# Side-chain swaps in a minibinder against a PucR helix-turn-helix protein

The target is a PucR C-terminal helix-turn-helix domain-containing protein from Paenibacillus.

Target sequence: MTDNRFSAVQSELIVILEAIPPESMRLYVDRYLGRLEDAVIGDPDLLLTLETYVSCQGQISELASKLFIHRNTAAYRLMKLERLLNMQLKSTDSLLLLHLVFMFRSILEIRGKEVSLPEVNLSASHYKLSRKV

Starting binder: DEEEEEEEEEVFEVYEQMEELEEEDPELYEELEALMDEVAEEYDFDDDMSSFFDTPKFYARIFLEFKEENA

Folding the sequences together gives this model.
């Protein structure tokens, strides 16, 4: 499965990643994004900020530009995310782990459309037809 | 490392005030952002200096000075 949502490098990994059981993908995604669930209700841009930061390979200036926000706001949101995730977001290891989170979420979203549609498109923390509370 | 956590809590508290300013007086908040850019321009954020000054602590201190001058 090759999807336009994945980079060329990510597309080479998809063959392997799709062999992973979906429940294992959900647990992995939930391990990280589940920590953000309450915070995203009060600040819905946090998840978008994290996903964009990862897609920018950790470059804050590009993140701020893509989100049309000031650099001070981007820096603050990243500090908030670091605390919530208990991760140093500038580390290469953290970026690798988070790339995998968003790749799994994309794979699960595509498969969810083929079997059933979730009522919410916010988080991959639970996909048993429940909605965000 | 408790000292670092206390400093982070202070930054979070300042940013809550900055968020309130943005909601209550967006034009004044734009002036604050312009000041942040002016100060940051002196440090050339694009190279080896960005990690020291492109931080929430740096921006929070600029806000506190801005707030005193506009109080």
């Amino acid at each position: 499965m090759t999807d336009n949502r994945f980079s060329a490098v990510q597309s080479e990994l998809i063959v392997i990643l799709e062999a992973i059981p979906p429940e294992s993908m959900r647990l992995y995604v939930d391990r990280y994004l589940g920590r953000l669930e309450d915070a995203v209700i009060g600040d819905p841009d946090l998840l978008l900020t994290l996903e964009t930061y990862v897609s920018c390979q950790g470059q804050i200036s590009e993140l701020a530009s893509k989100l049309f926000i000031h650099r001070n706001t981007a820096a603050y949101r990243l500090m908030k995310l670091e605390r919530l995730l208990n991760m140093q977001l500038k580390s290469t290891d953290s970026l690798l782990l988070l790339h995998l989170v968003f790749m799994f979420r994309s794979i699960l979203e595509i498969r969810g459309k083929e079997v059933s549609l979730p009522e919410v498109n916010l988080s991959a923390s639970h996909y048993k037809l429940s909605r965000k509370v | 490392d408790e000292e670092e956590e206390e400093e982070e809590e202070e930054v979070f508290e300042v940013y809550e005030q900055m968020e309130e300013l943005e909601e209550e007086d967006p034009e004044l908040y734009e002036e604050l952002e312009a000041l942040m850019d002016e100060v940051a321009e002196e440090y050339d954020f694009d190279d080896d200096m960005s990690s020291f000054f492109d931080t929430p602590k740096f921006y929070a201190r600029i806000f506190l000075e801005f707030k005193e001058e506009n109080a």

Every structure and binding outcome here is computed rather than measured.

## Step 1: D37->L + P56->S + Y59->Q

Binder D37, in helix 2, hydrogen-bonds to target H70. In helix 3, P56 rests on target A75 and M79, and Y59 on target R71 and N72. Basically, these swaps push predicted binding sharply downward. No reliable pose emerges, perhaps because several contacts are disturbed at once. The starting binder remains the incumbent.

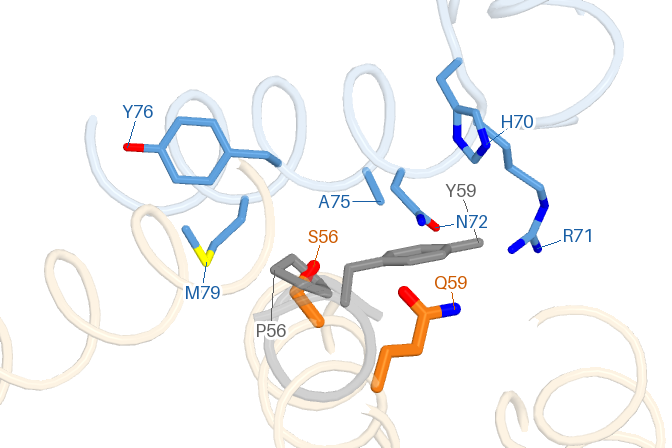
P56->S + Y59->Q near target R71, N72, A75 and M79, with old side chains gray, new ones orange and target residues blue. The close-ups each come from a single predicted structure, whose polar contacts are dashed; the discussion ignores those that don't recur across predictions.

## Step 2: E33->D

Binder E33, in helix 2, lies against target H70 and hydrogen-bonds to it through its backbone. Following the swap, predicted binding is greatly reduced. The complex has no dependable pose. Since the charge is unchanged, glutamate's extra reach probably matters.

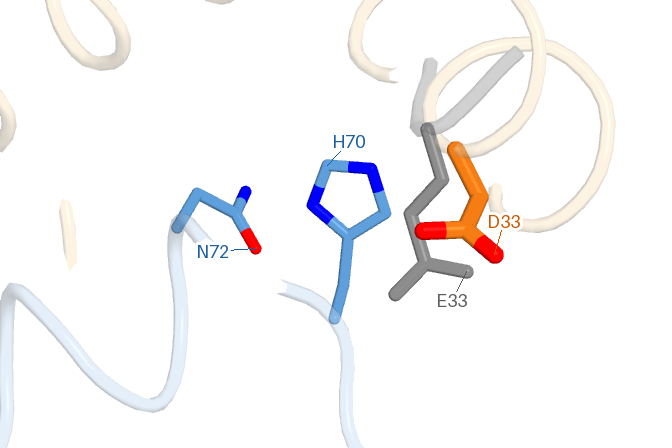
E33->D beside target H70 and N72.

## Step 3: Y29->M + D37->E + F45->I

Binder Y29, in helix 2, grazes target N72 and T73, D37 bonds to target H70, and loop residue F45 leans on target R71. The outcome is a large loss of predicted binding. With no trustworthy pose, the blame cannot be apportioned.

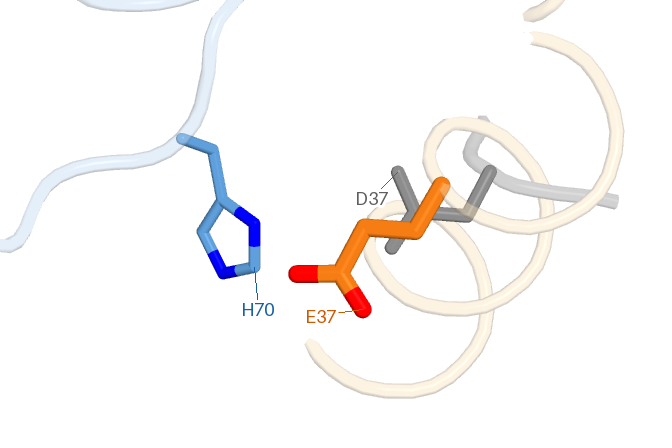
D37->E beside target H70.

## Step 4: E8->D + E9->A + V11->A

In binder helix 1, E8 and V11 touch target M79, while E9 forms a salt bridge with target R83. The modeled complex suggests that this trio binds more loosely than the incumbent. A11 still meets the methionine, but D8 and A9 only brush the target, so the shorter side chains may lack reach.

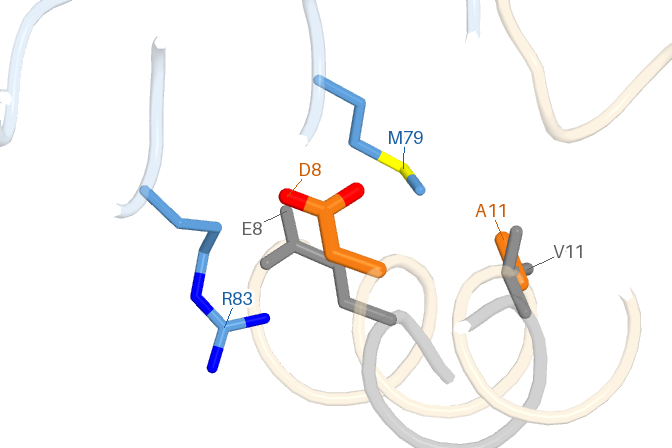
E8->D + V11->A near target M79 and R83.

## Step 5: E8->I + F52->P + T55->A

Binder E8 touches target M79. In helix 3, F52 has no steady partner and T55 skims target A75. Basically, this set pushes predicted binding upward and becomes the incumbent.

P52 now sits against target E82 and K90, and binder F53 reaches target M79, although binder D54 loses its salt bridge to target R71. I8 and A55 make only glancing contact. Proline often suits the start of a helix and may help seat this one, but its contribution isn't isolated.

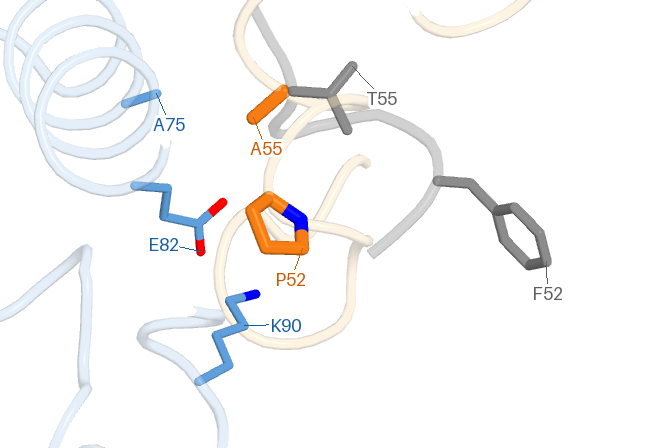
F52->P + T55->A near target A75, E82 and K90, with the old binder overlaid on the new pose.

## Step 6: D48->E

Binder loop residue D48 touches target Q59 and hydrogen-bonds to target I60, S61 and K90. Following the swap, predicted binding is reduced. E48 keeps none of these contacts, suggesting that the extra methylene carries the carboxylate past a snug site on the target's backbone.

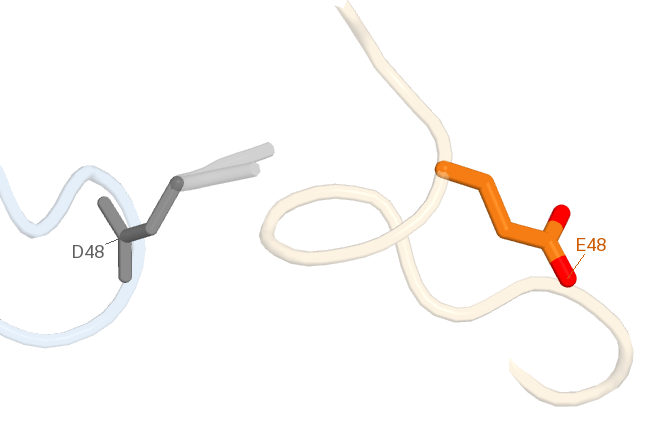
D48->E, with the old binder overlaid on the new pose.

## Step 7: M49->E

Binder M49, in the same loop, brushes target K90. The outcome is a loss of predicted binding. E49 finds no lasting partner, although binder D46 gains a hydrogen bond to the backbone of target S61. Another charge may unsettle this already acidic loop.

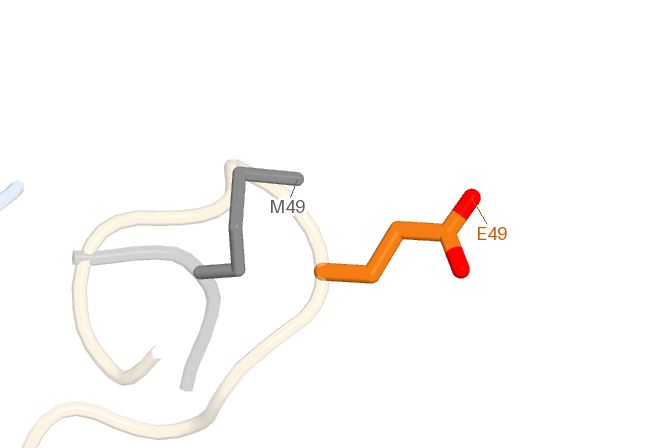
M49->E, with the old binder overlaid on the new pose.

## Step 8: E6->R

Binder E6, in helix 1, has no consistent target contact. The modeled complex suggests that arginine here loosens binding. R6 makes no steady contact either, and binder P52 loses touch with target K90. The contacts don't explain this distant effect.

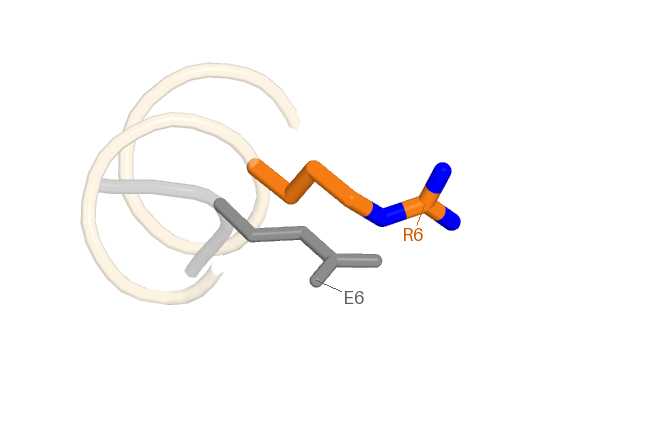
E6->R on the binder.

## Step 9: F12->E + D25->N + F53->L

Binder F12, in helix 1, covers target Y76, M79, K80 and R83. Loop residue D25 has no steady partner, and F53 touches target M79. Basically, the trio pushes predicted binding upward and is carried forward.

E12 keeps contact with target Y76, while L53 only grazes target M79. Binder E12 and E5 take over from E9 in pairing with target R83, and binder I8 settles against target M79 and R83. Better charge pairing could explain the gain, though no single swap can claim it.

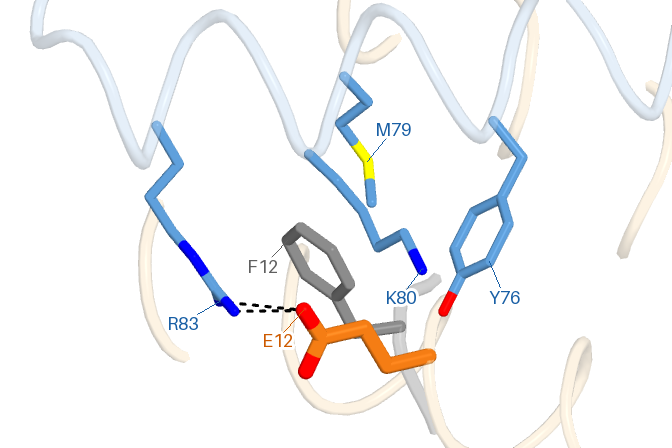
F12->E near target Y76, M79, K80 and R83.

## Step 10: D47->N + P52->Q + L53->A

Binder loop residue D47 salt-bridges to target R71 and also contacts target I60 and K90. P52 meets target E82, and L53 skims target M79. Following these swaps, predicted binding is reduced.

Q52 hydrogen-bonds to target Y53 and A53 rests on target M79, but N47 disengages and binder D48 loses part of its network. The loop's weaker hold probably outweighs the additions.

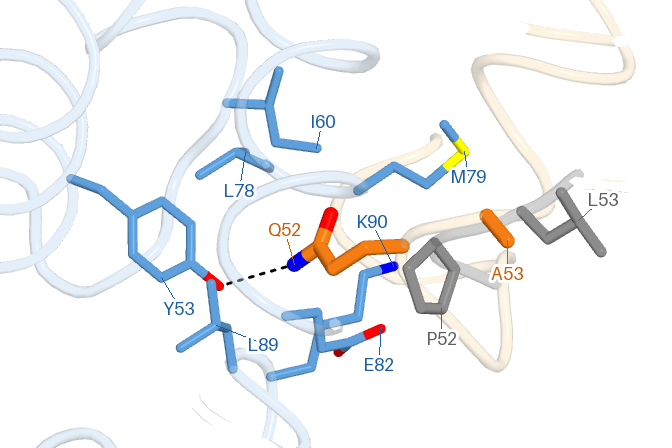
P52->Q + L53->A near target Y53, L78, M79, E82 and K90.

## Step 11: P56->A

Binder P56 presses against target A75, Y76 and M79. The outcome of this swap is a gain in predicted binding, giving a new incumbent.

A56 touches those residues only lightly, but binder D48 gains hydrogen bonds to target S61 and binder P52 reaches target L78. Some hydrogen bonds to target R71 and K90 disappear. Alanine fits inside a helix better than proline, so it may let helix 3 and the preceding loop sit more comfortably.

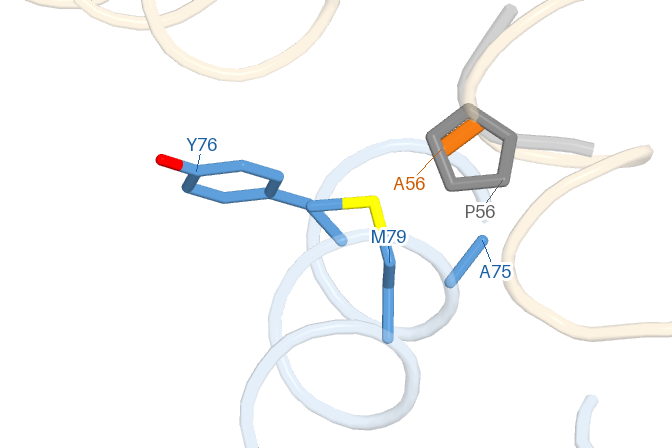
P56->A beside target A75, Y76 and M79.

## Step 12: M36->Q

Binder M36, in helix 2, lies against target H70 and N72. The modeled complex suggests that glutamine leaves binding about the same, so the incumbent stays. Q36 gives up the histidine contact and hydrogen-bonds to the asparagine, apparently an even trade.

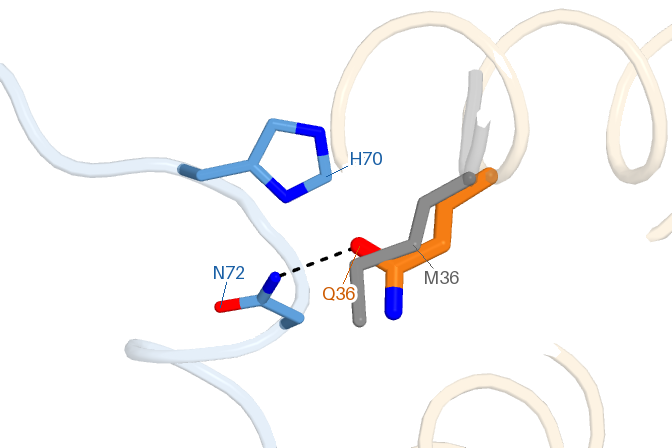
M36->Q beside target H70 and N72.

## Step 13: E33->D + D47->T + P52->R

Binder E33 holds target H70, D47 pairs with target R71, and P52 nestles among target L78, M79, E82 and K90. Basically, this combination pushes predicted binding far downward.

The pose shifts. R52 hydrogen-bonds to target Y53 and G58, and D33 to target H70, but T47 lacks the salt bridge and binder D37 loses its bond to that histidine. Given step 2, E33->D is a plausible contributor.

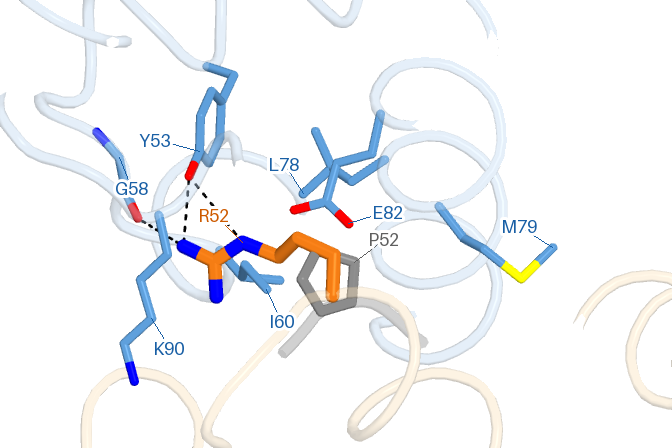
P52->R near target Y53, G58, I60, L78, E82 and K90.

## Step 14: D47->E + P52->F + A56->P

Binder D47 contacts target I60 and R71, P52 occupies the patch around target L78, and A56 skims target A75, Y76 and M79. Following these swaps, predicted binding is greatly reduced.

F52 and P56 both make close contact, yet E47 disengages and binder D48 lets go of target Q59 and I60. Undoing step 11 probably hurts, and keeping the charge at position 47 doesn't preserve the loop's grip here.

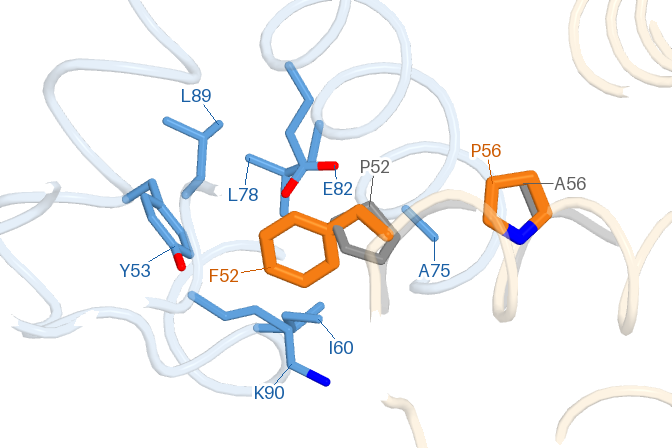
P52->F + A56->P near target Y53, A75, L78, E82, L89 and K90.

## Step 15: Y29->F + D37->F + S51->P

Binder D37 hydrogen-bonds to target H70 and salt-bridges to target R71. Y29 brushes target N72 and T73, and loop residue S51 grazes target K90. The outcome is a loss of predicted binding.

Neither phenylalanine finds a steady partner, and P51 remains peripheral. Losing D37's polar interactions is the likeliest cost, even though binder D48 picks up a salt bridge to target R71.

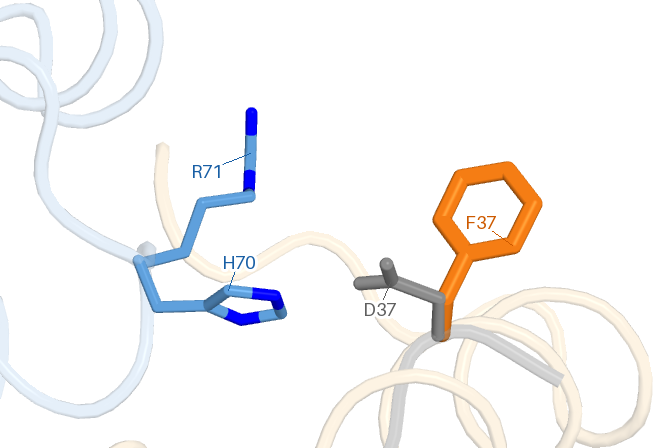
D37->F beside target H70 and R71.

## Step 16: E12->I

In the incumbent, binder E12 touches target Y76 but no longer pairs with target R83. The modeled complex suggests that isoleucine makes no real difference to binding, so E12 stays. I12 meets the same tyrosine, which seems content with either side chain's carbon atoms.

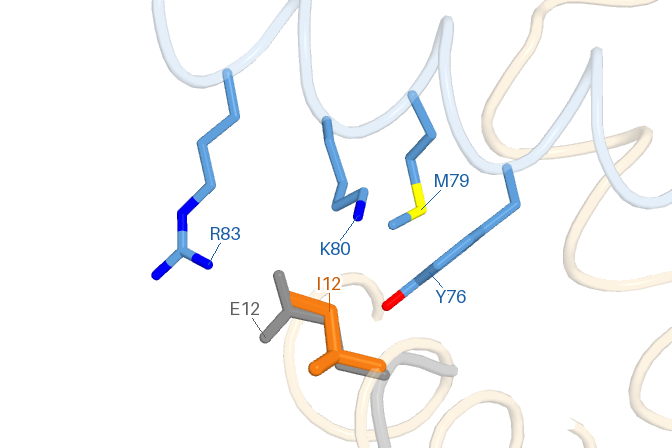
E12->I near target Y76, M79, K80 and R83.

## Step 17: E33->F + A40->H + Y59->Q

Binder E33 engages target H70, A40 in the same helix skims target R71, and Y59 lies across target R71 and N72. Basically, these swaps push predicted binding steeply downward. No credible pose remains. Crowding from helix 2 or the missing tyrosine ring could be responsible.

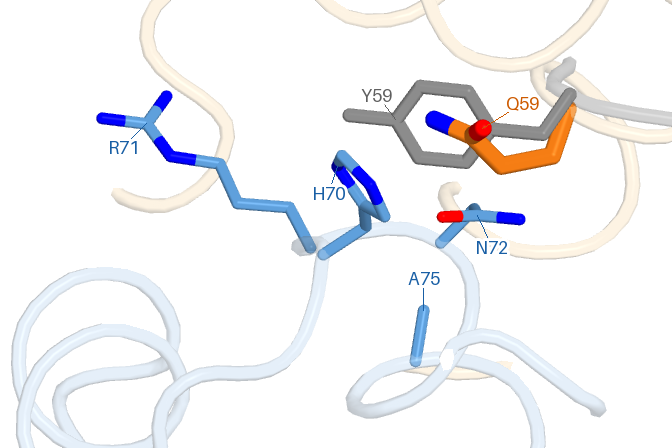
Y59->Q near target H70, R71, N72 and A75.

## Step 18: E5->K + Y15->F + Y59->T

In binder helix 1, E5 pairs with target R83, while Y15 touches target Y76 and hydrogen-bonds to the backbone of target N72. Binder Y59 covers target R71 and N72. Following these swaps, predicted binding is greatly reduced. There is no reliable pose to inspect, but the reversed charge, missing hydroxyl and lost ring could each contribute.

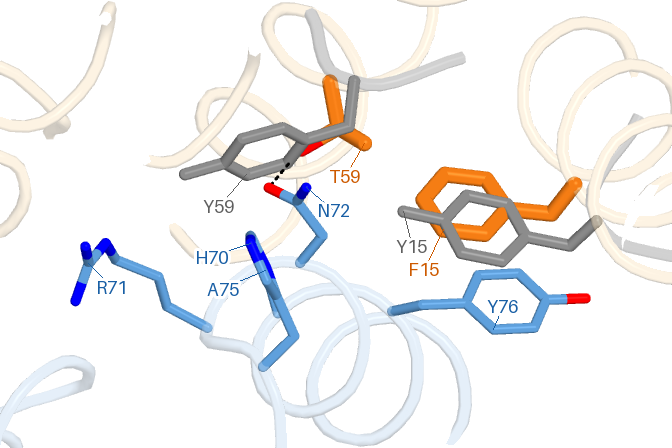
Y15->F + Y59->T near target R71, N72, A75 and Y76.

## The resulting design and what the target wants

The best design is the incumbent from step 11, predicted to bind far better than the start. It carries E8->I + F12->E + D25->N + F52->P + F53->L + T55->A + P56->A.

Final binder: DEEEEEEIEEVEEVYEQMEELEEENPELYEELEALMDEVAEEYDFDDDMSSPLDAAKFYARIFLEFKEENA

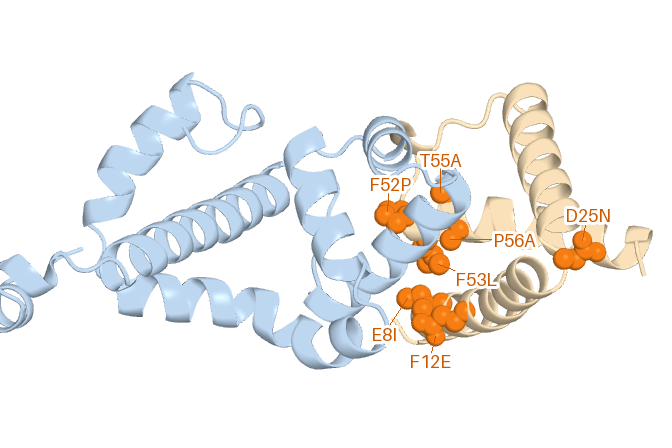
The final complex, with the target pale blue, the binder pale orange and side chains that differ from the start as orange spheres.

Around target H70, R71 and N72, the predictions favor keeping binder E33 and D37 as acids and Y15 and Y59 as tyrosines. Of these, only E33 is tested alone. In the binder loop they favor short aspartates, with D47 facing target R71 and D48 bonding to target I60 and S61.

Along the target helix bearing M79, they favor compact nonpolar groups at binder I8, V11, P52 and L53, plus acidic E5 near target R83, though that evidence comes from combined swaps. Alanine beats proline at binder position 56, while position 12 tolerates glutamate or isoleucine and position 36 methionine or glutamine.

The predictions argue against resizing the key acids, even with their charge preserved, and against M49->E or E6->R. Larger replacements for binder P52 reach new target residues, but each comes in a losing combination that also replaces D47, so protect the loop before chasing extra contacts.